Biochemist: A tryptophan sits among the loops of this site on our target, a bacterial cell surface protein.

The target's sequence is: MEIPGRVTDIQSWAFFGNRLISLNIPDSVTNIGIQAFAGNQLTEVHLPKGIKDIKLGTFASNKLQFVIIPDGVTEIKSDAFINNQLTSVTIPDSVMNIEMNAFRDNRLTKVTLGPETTYSSYSFDSTVEIVGGKLIN

The starting minibinder is: NDIYDILLEHFKEKIKKVKDEKSKKDAKKLYKNLKKNRDKKFGSPFDAFNFYLNEMGYVMKSSKSKKSIKFLDELAEELLELAKAYEKKKQ

Structure prediction before any mutation:
Amino acid sequence: MEIPGRVTDIQSWAFFGNRLISLNIPDSVTNIGIQAFAGNQLTEVHLPKGIKDIKLGTFASNKLQFVIIPDGVTEIKSDAFINNQLTSVTIPDSVMNIEMNAFRDNRLTKVTLGPETTYSSYSFDSTVEIVGGKLIN
Amino acid sequence: NDIYDILLEHFKEKIKKVKDEKSKKDAKKLYKNLKKNRDKKFGSPFDAFNFYLNEMGYVMKSSKSKKSIKFLDELAEELLELAKAYEKKKQ
Repeated sequence: MEIPGRVTDIQSWAFFGNRLISLNIPDSVTNIGIQAFAGNQLTEVHLPKGIKDIKLGTFASNKLQFVIIPDGVTEIKSDAFINNQLTSVTIPDSVMNIEMNAFRDNRLTKVTLGPETTYSSYSFDSTVEIVGGKLIN
Repeated sequence: NDIYDILLEHFKEKIKKVKDEKSKKDAKKLYKNLKKNRDKKFGSPFDAFNFYLNEMGYVMKSSKSKKSIKFLDELAEELLELAKAYEKKKQ
């Protein structure tokens, strides 16, 4: 699916549970609401460069294998990518906090975080090796 | 299902404060559905919370009210904080 280039705001729940397989979010988008794309079948997503956070459950329960977090993102909120198929994720140093369950139930084995990035013991599956970052409990 | 009932009681109290009639109707429909499922077993407070989020999604598929969306956004954040607090207490 391709969202029109004039769109700047995607409401919470807008595409919840819609069986989407692919998604291109234009760089004009600066806000994506909670659960906006949860419960789809996404294997890939283009995240817009203008967003500042990835909100509660935005891509929960999809089939994403990779994701690249844009440099402007400072927060990856709870459940953002829970229950996907991620084998890798690129997390820029701009990310200051990764909340609990953000990457739970994925296929990650190792994740590298910037030195100022905080995360909880539940941000990733317990089997994931975390290099860098600051664990907060 | 201790955590589920805690979330349900919080939701019940939040409904009482809703002034917008459409939002209150949507919230009451959601509450009724969640109450029907209180006997489900969840492996963690976050699994219970995720069930709530899923049920909210179905209500939102049938509603286009901006006030209902705002109410459910606020509710979701509040329930998340309760689930986090409950899980932390177990540690």

Structural biologist: However plausible they seem, all structures and binding effects here are computed, not measured. Each step alters the working design, the best so far, and only predicted improvements carry forward.

Biochemist: Suppose the binder gets leucine in place of Met56. What happens to binding?

Structural biologist: Predicted binding decreases sharply. Met56, in helix 3, rests against the target's Trp13, and with leucine no reliable bound arrangement emerges. Perhaps a branched side chain cannot follow the ring as flexible methionine does.

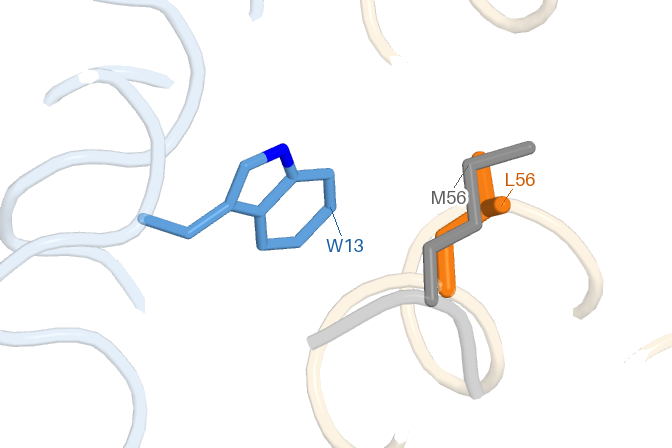
Leucine (orange) in place of Met56 (gray), with target Trp13 (blue). The close-ups each come from a single predicted structure, whose polar contacts are dashed; the text counts only contacts that most of the models share.

Biochemist: What happens with valine in place of Ile69?

Structural biologist: Predicted binding stays put. In helix 4, isoleucine grazes the target's Gln11 and Ser12, while valine settles against Gln11. Binder Lys84 loses its salt bridge to target Glu99, with no evident net cost.

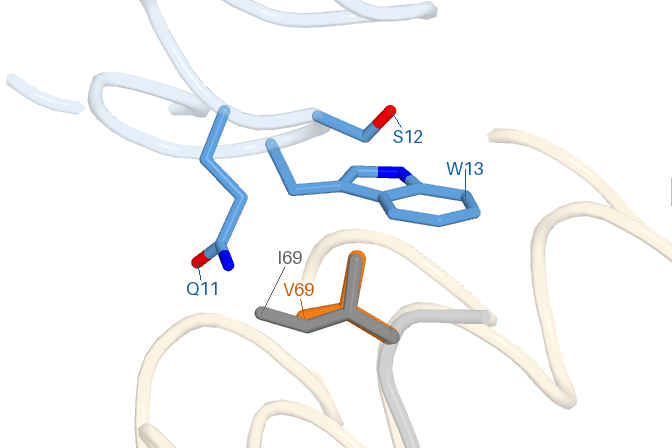
Valine in place of Ile69, with target Gln11, Ser12 and Trp13.

Biochemist: Does histidine in place of Phe46 make a weaker binder?

Structural biologist: Not weaker, just equivalent in the prediction. This helix 3 phenylalanine lies against the target's Met100 and Asn101; histidine instead hydrogen-bonds to its Asp79 and Asn101. Hydrogen bonds lost to target Trp13 and Tyr122 may offset that.

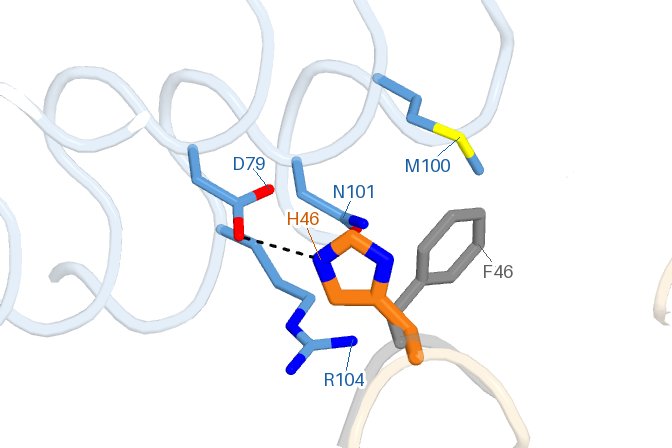
Histidine in place of Phe46, with target Asp79, Met100 and Asn101.

Biochemist: Is binding impaired by isoleucine in place of Leu53?

Structural biologist: Yes, modelled binding is impaired. From helix 3, leucine meets the target's Gln35 and Leu56, but isoleucine keeps only Gln35. Branching nearer the backbone probably costs that hydrophobic contact.

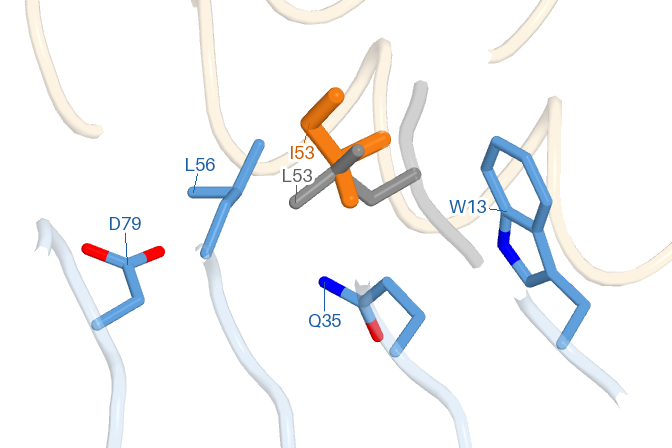
Isoleucine in place of Leu53, with target Gln35 and Leu56.

Biochemist: Can a variant with phenylalanine in place of Leu72 out-bind the working design?

Structural biologist: Yes, it is predicted to, and the substitution is kept. Leu72, in helix 4, has no lasting target contact, whereas phenylalanine reaches the target's Trp13. Aromatic packing plausibly outweighs the losses: binder Asp73's hydrogen bond to that tryptophan, and binder Lys61's contact with target Phe16.

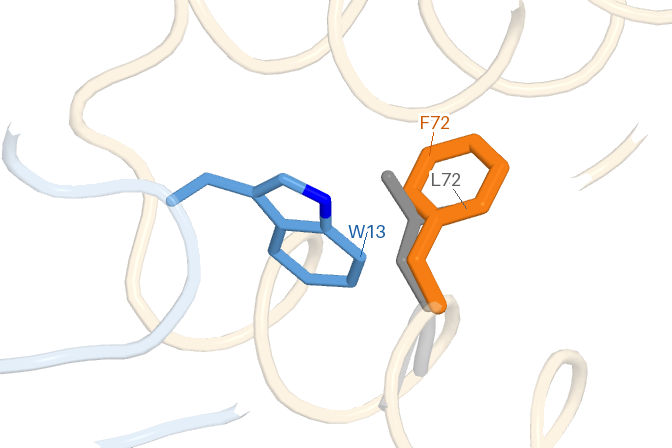
Phenylalanine in place of Leu72, with target Trp13.

Biochemist: Say we introduce glutamate in place of Met60. How does binding respond?

Structural biologist: Computed binding falls steeply. Both side chains lean on the target's Trp13 from helix 3, so the contacts alone don't explain it. Partly burying a negative charge beside the ring may be costly.

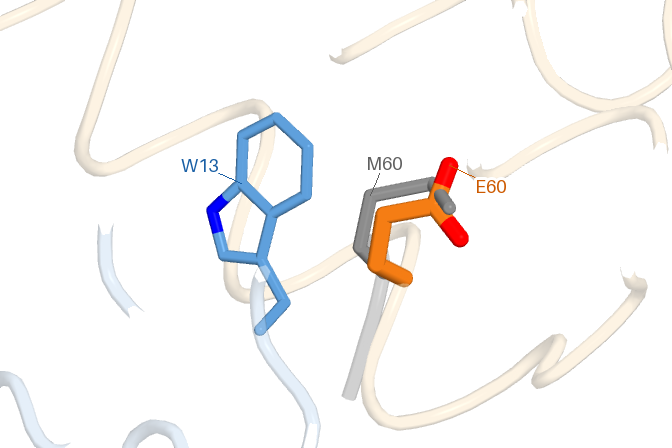
Glutamate in place of Met60, with target Trp13.

Biochemist: What happens with arginine in place of Leu53?

Structural biologist: Binding is expected to go down. Arginine keeps leucine's contacts with the target's Gln35 and Leu56, adding hydrogen bonds to Gln35 and a salt bridge to target Asp79. Those gains don't explain a decline; perhaps stripping water from a charge here costs more than they repay.

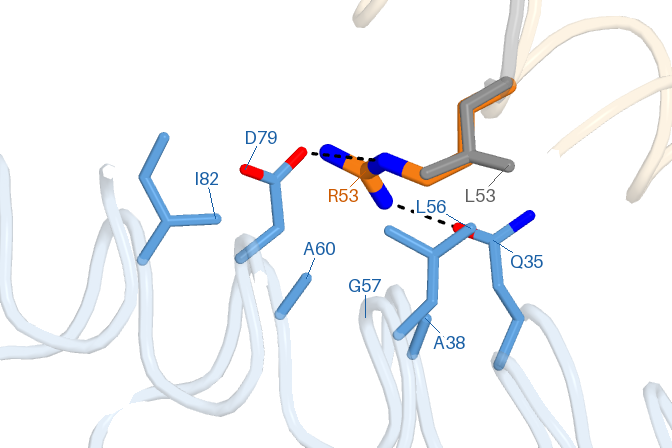
Arginine in place of Leu53, with target Gln35, Leu56 and Asp79.

Biochemist: Would arginine in place of Tyr58 weaken the binder?

Structural biologist: No, it is predicted to be equivalent. In the working design, this helix 3 tyrosine lies against the target's Phe16, which arginine only brushes. A new hydrogen bond from binder Asn54 to target Gln35 may compensate.

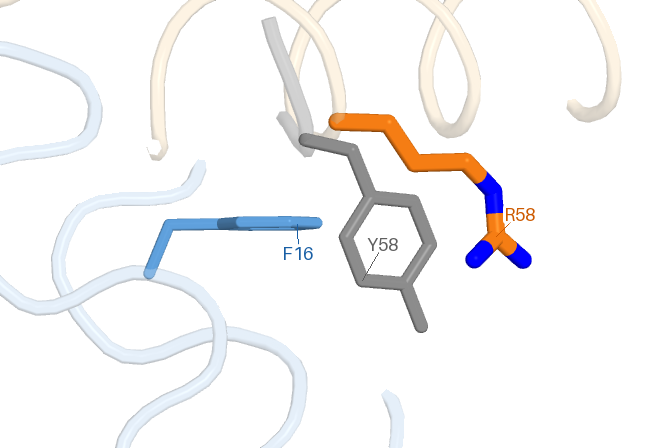
Arginine in place of Tyr58, with target Phe16.

Biochemist: Is binding impaired by arginine in place of Glu87?

Structural biologist: No, modelled binding is preserved. This helix 4 position trades a hydrogen bond to the target's Tyr122 for packing against it, suggesting that either charge is acceptable.

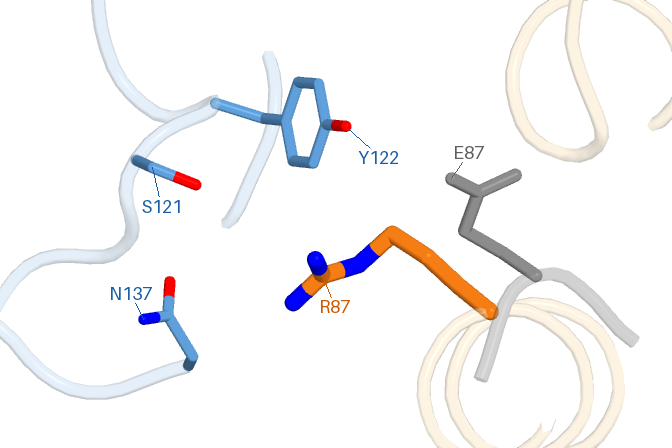
Arginine in place of Glu87, with target Tyr122.

Biochemist: Can phenylalanine in place of Tyr58 beat the working design?

Structural biologist: No, the prediction is a tie. Either ring meets the target's Phe16, so the hydroxyl appears dispensable.

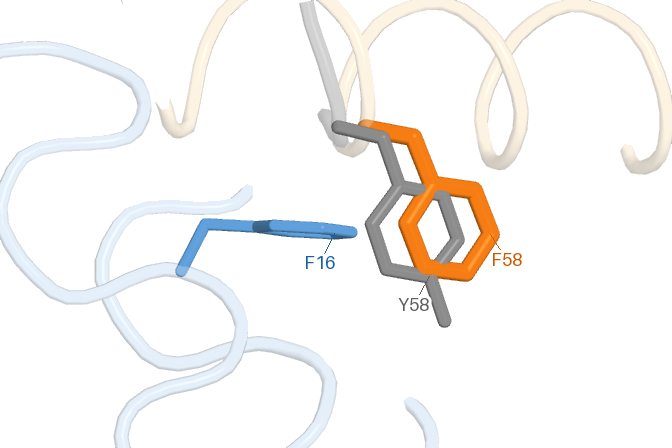
Phenylalanine in place of Tyr58, with target Phe16.

Biochemist: Suppose we put glutamine in place of Met60. What does binding do?

Structural biologist: Computed binding stays put. Glutamine retains methionine's contact with the target's Trp13. It resembles glutamate in shape but is neutral, which points to charge as the earlier problem.

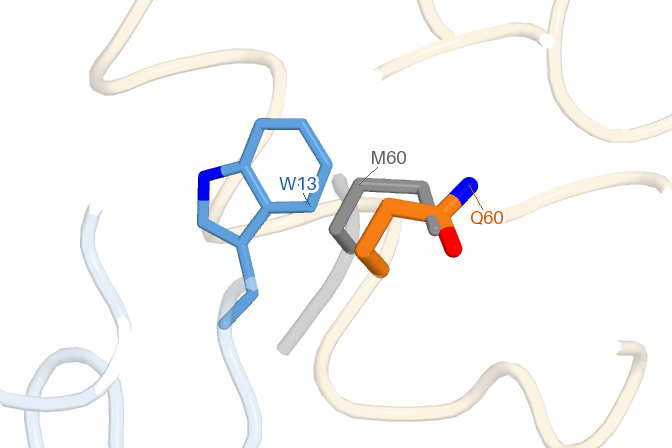
Glutamine in place of Met60, with target Trp13.

Biochemist: What happens with glutamate in place of Asp73?

Structural biologist: Predicted binding goes up, making this the working design. Aspartate, in helix 4, hydrogen-bonds to the target's Ser12. Glutamate keeps that bond and also nestles against target Ser12, Trp13 and Ile34, probably thanks to its extra methylene.

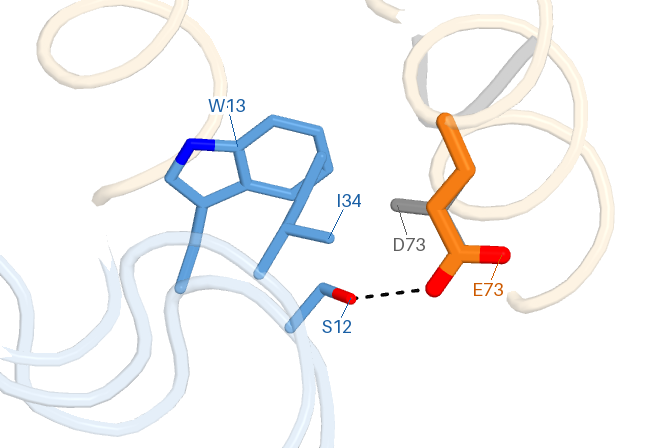
Glutamate in place of Asp73, with target Ser12, Trp13 and Ile34.

Biochemist: Does glutamate in place of Gly57 make a weaker binder?

Structural biologist: Yes, far weaker in the prediction. This helix 3 glycine skims the target's Trp13, Phe16 and Gln35. Glutamate presses on Phe16 and hydrogen-bonds to Gln35, but binder Tyr58, Lys61 and Glu73 lose contacts with target Phe16, Gly17 and Trp13, respectively. Glycine's small size seemingly lets the helix sit close.

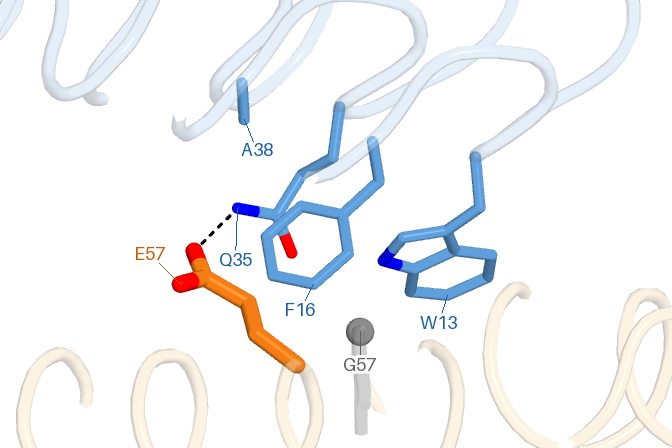
Glutamate in place of Gly57, with target Trp13, Phe16 and Gln35.

Biochemist: Does valine in place of Glu77 impair binding?

Structural biologist: No, computed binding is preserved. From helix 4, glutamate only grazes the target's Leu56, and valine its Ile34, so the position looks peripheral.

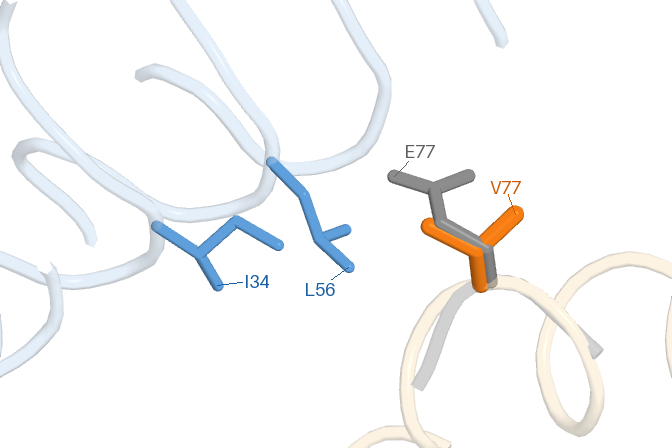
Valine in place of Glu77, with target Ile34 and Leu56.

Biochemist: Can serine in place of Glu73 outdo the working design?

Structural biologist: No, it is predicted to fall short. Serine still hydrogen-bonds to the target's Ser12 but gives up the packing against its Ser12, Trp13 and Ile34. Aspartate, serine and glutamate all make that bond, so reach probably sets glutamate apart.

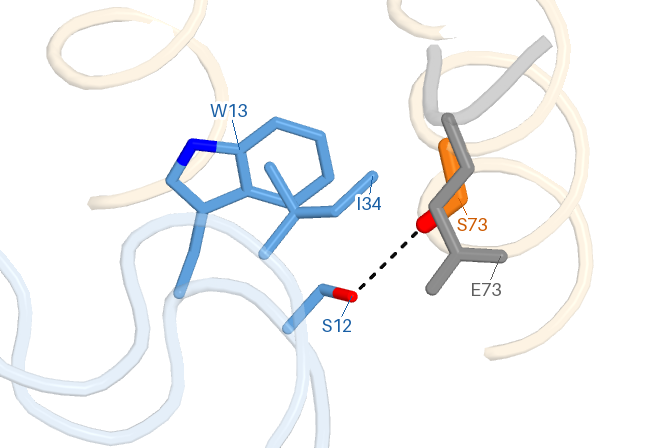
Serine in place of Glu73, with target Ser12, Trp13 and Ile34.

Biochemist: Say we introduce serine in place of Lys84. What happens?

Structural biologist: Modelled binding holds steady. This helix 4 lysine lies along the target's Met100, which serine hardly reaches, so that contact seems to contribute little.

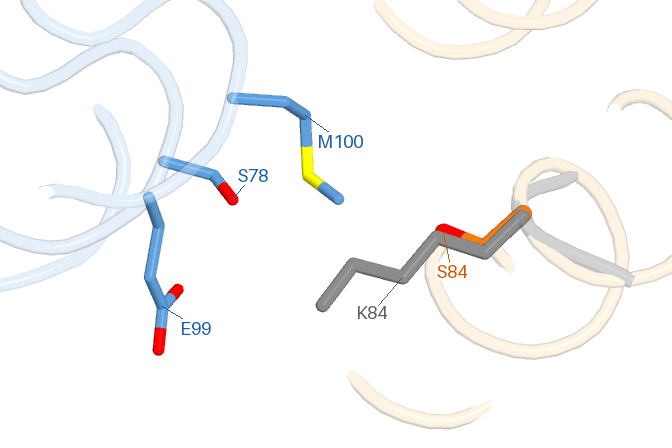
Serine in place of Lys84, with target Glu99 and Met100.

Biochemist: What becomes of binding with arginine in place of Asn50?

Structural biologist: It is predicted to rise, and the substitution is kept. Asparagine, in helix 3, only brushes the target's Asp79, Ile82, Asn101 and Arg104. The longer arginine forms a salt bridge with Asp79 and rests on Ile82, apparently outweighing repulsion from nearby Arg104. Binder Asn54 and Lys61 also gain hydrogen bonds, to target Gln35 and the Phe16 backbone respectively.

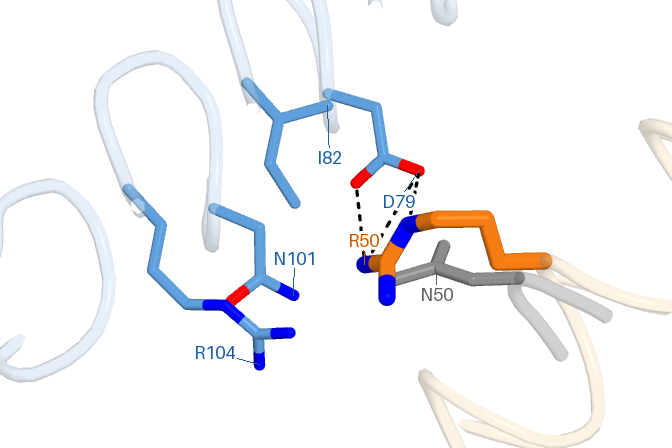
Arginine in place of Asn50, with target Asp79, Ile82 and Arg104.

Biochemist: Would asparagine in place of Gln91 weaken the binder?

Structural biologist: No, predicted binding is equivalent. Neither amide, at the end of the binder's chain, makes lasting contact with the target.

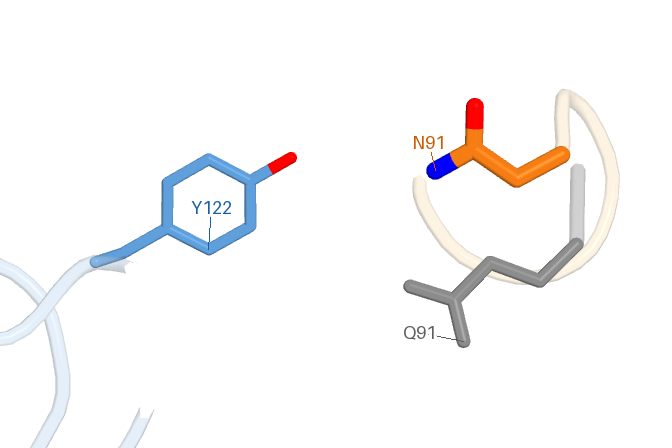
Asparagine in place of Gln91, with target Tyr122.

Biochemist: Which design comes out best overall?

Structural biologist: The one carrying Arg50, Phe72 and Glu73. It is predicted to bind far better than the start, with a confidently modelled interface.

Its sequence is: NDIYDILLEHFKEKIKKVKDEKSKKDAKKLYKNLKKNRDKKFGSPFDAFRFYLNEMGYVMKSSKSKKSIKFFEELAEELLELAKAYEKKKQ

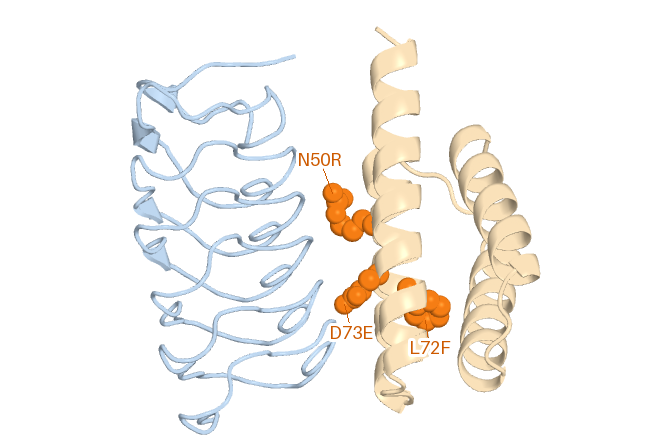
The final complex, with the target pale blue, the binder pale orange and the changed side chains as orange spheres.

Biochemist: So what does this target want from a binder?

Structural biologist: The predictions favor surrounding the target's Trp13 from helices 3 and 4. On the binder, that means methionine at 56, a neutral chain such as methionine or glutamine at 60, an aromatic ring at 72, and glutamate's reach at 73. They also favor tiny glycine at 57, leucine at 53 against target Leu56, and arginine at 50 to pair with target Asp79. Binder Asp47 and Lys61 make polar contacts too, though their importance is untested.

Binder positions 46, 58, 69, 77, 84, 87 and 91 tolerate the substitutions tried. The predictions argue against leucine at 56, a negative charge at 60, a large charged residue at 57, isoleucine or arginine at 53, and a short side chain at 73. As positions 53 and 57 suggest, extra hydrogen bonds need not improve predicted binding when the side chain suits its surroundings poorly.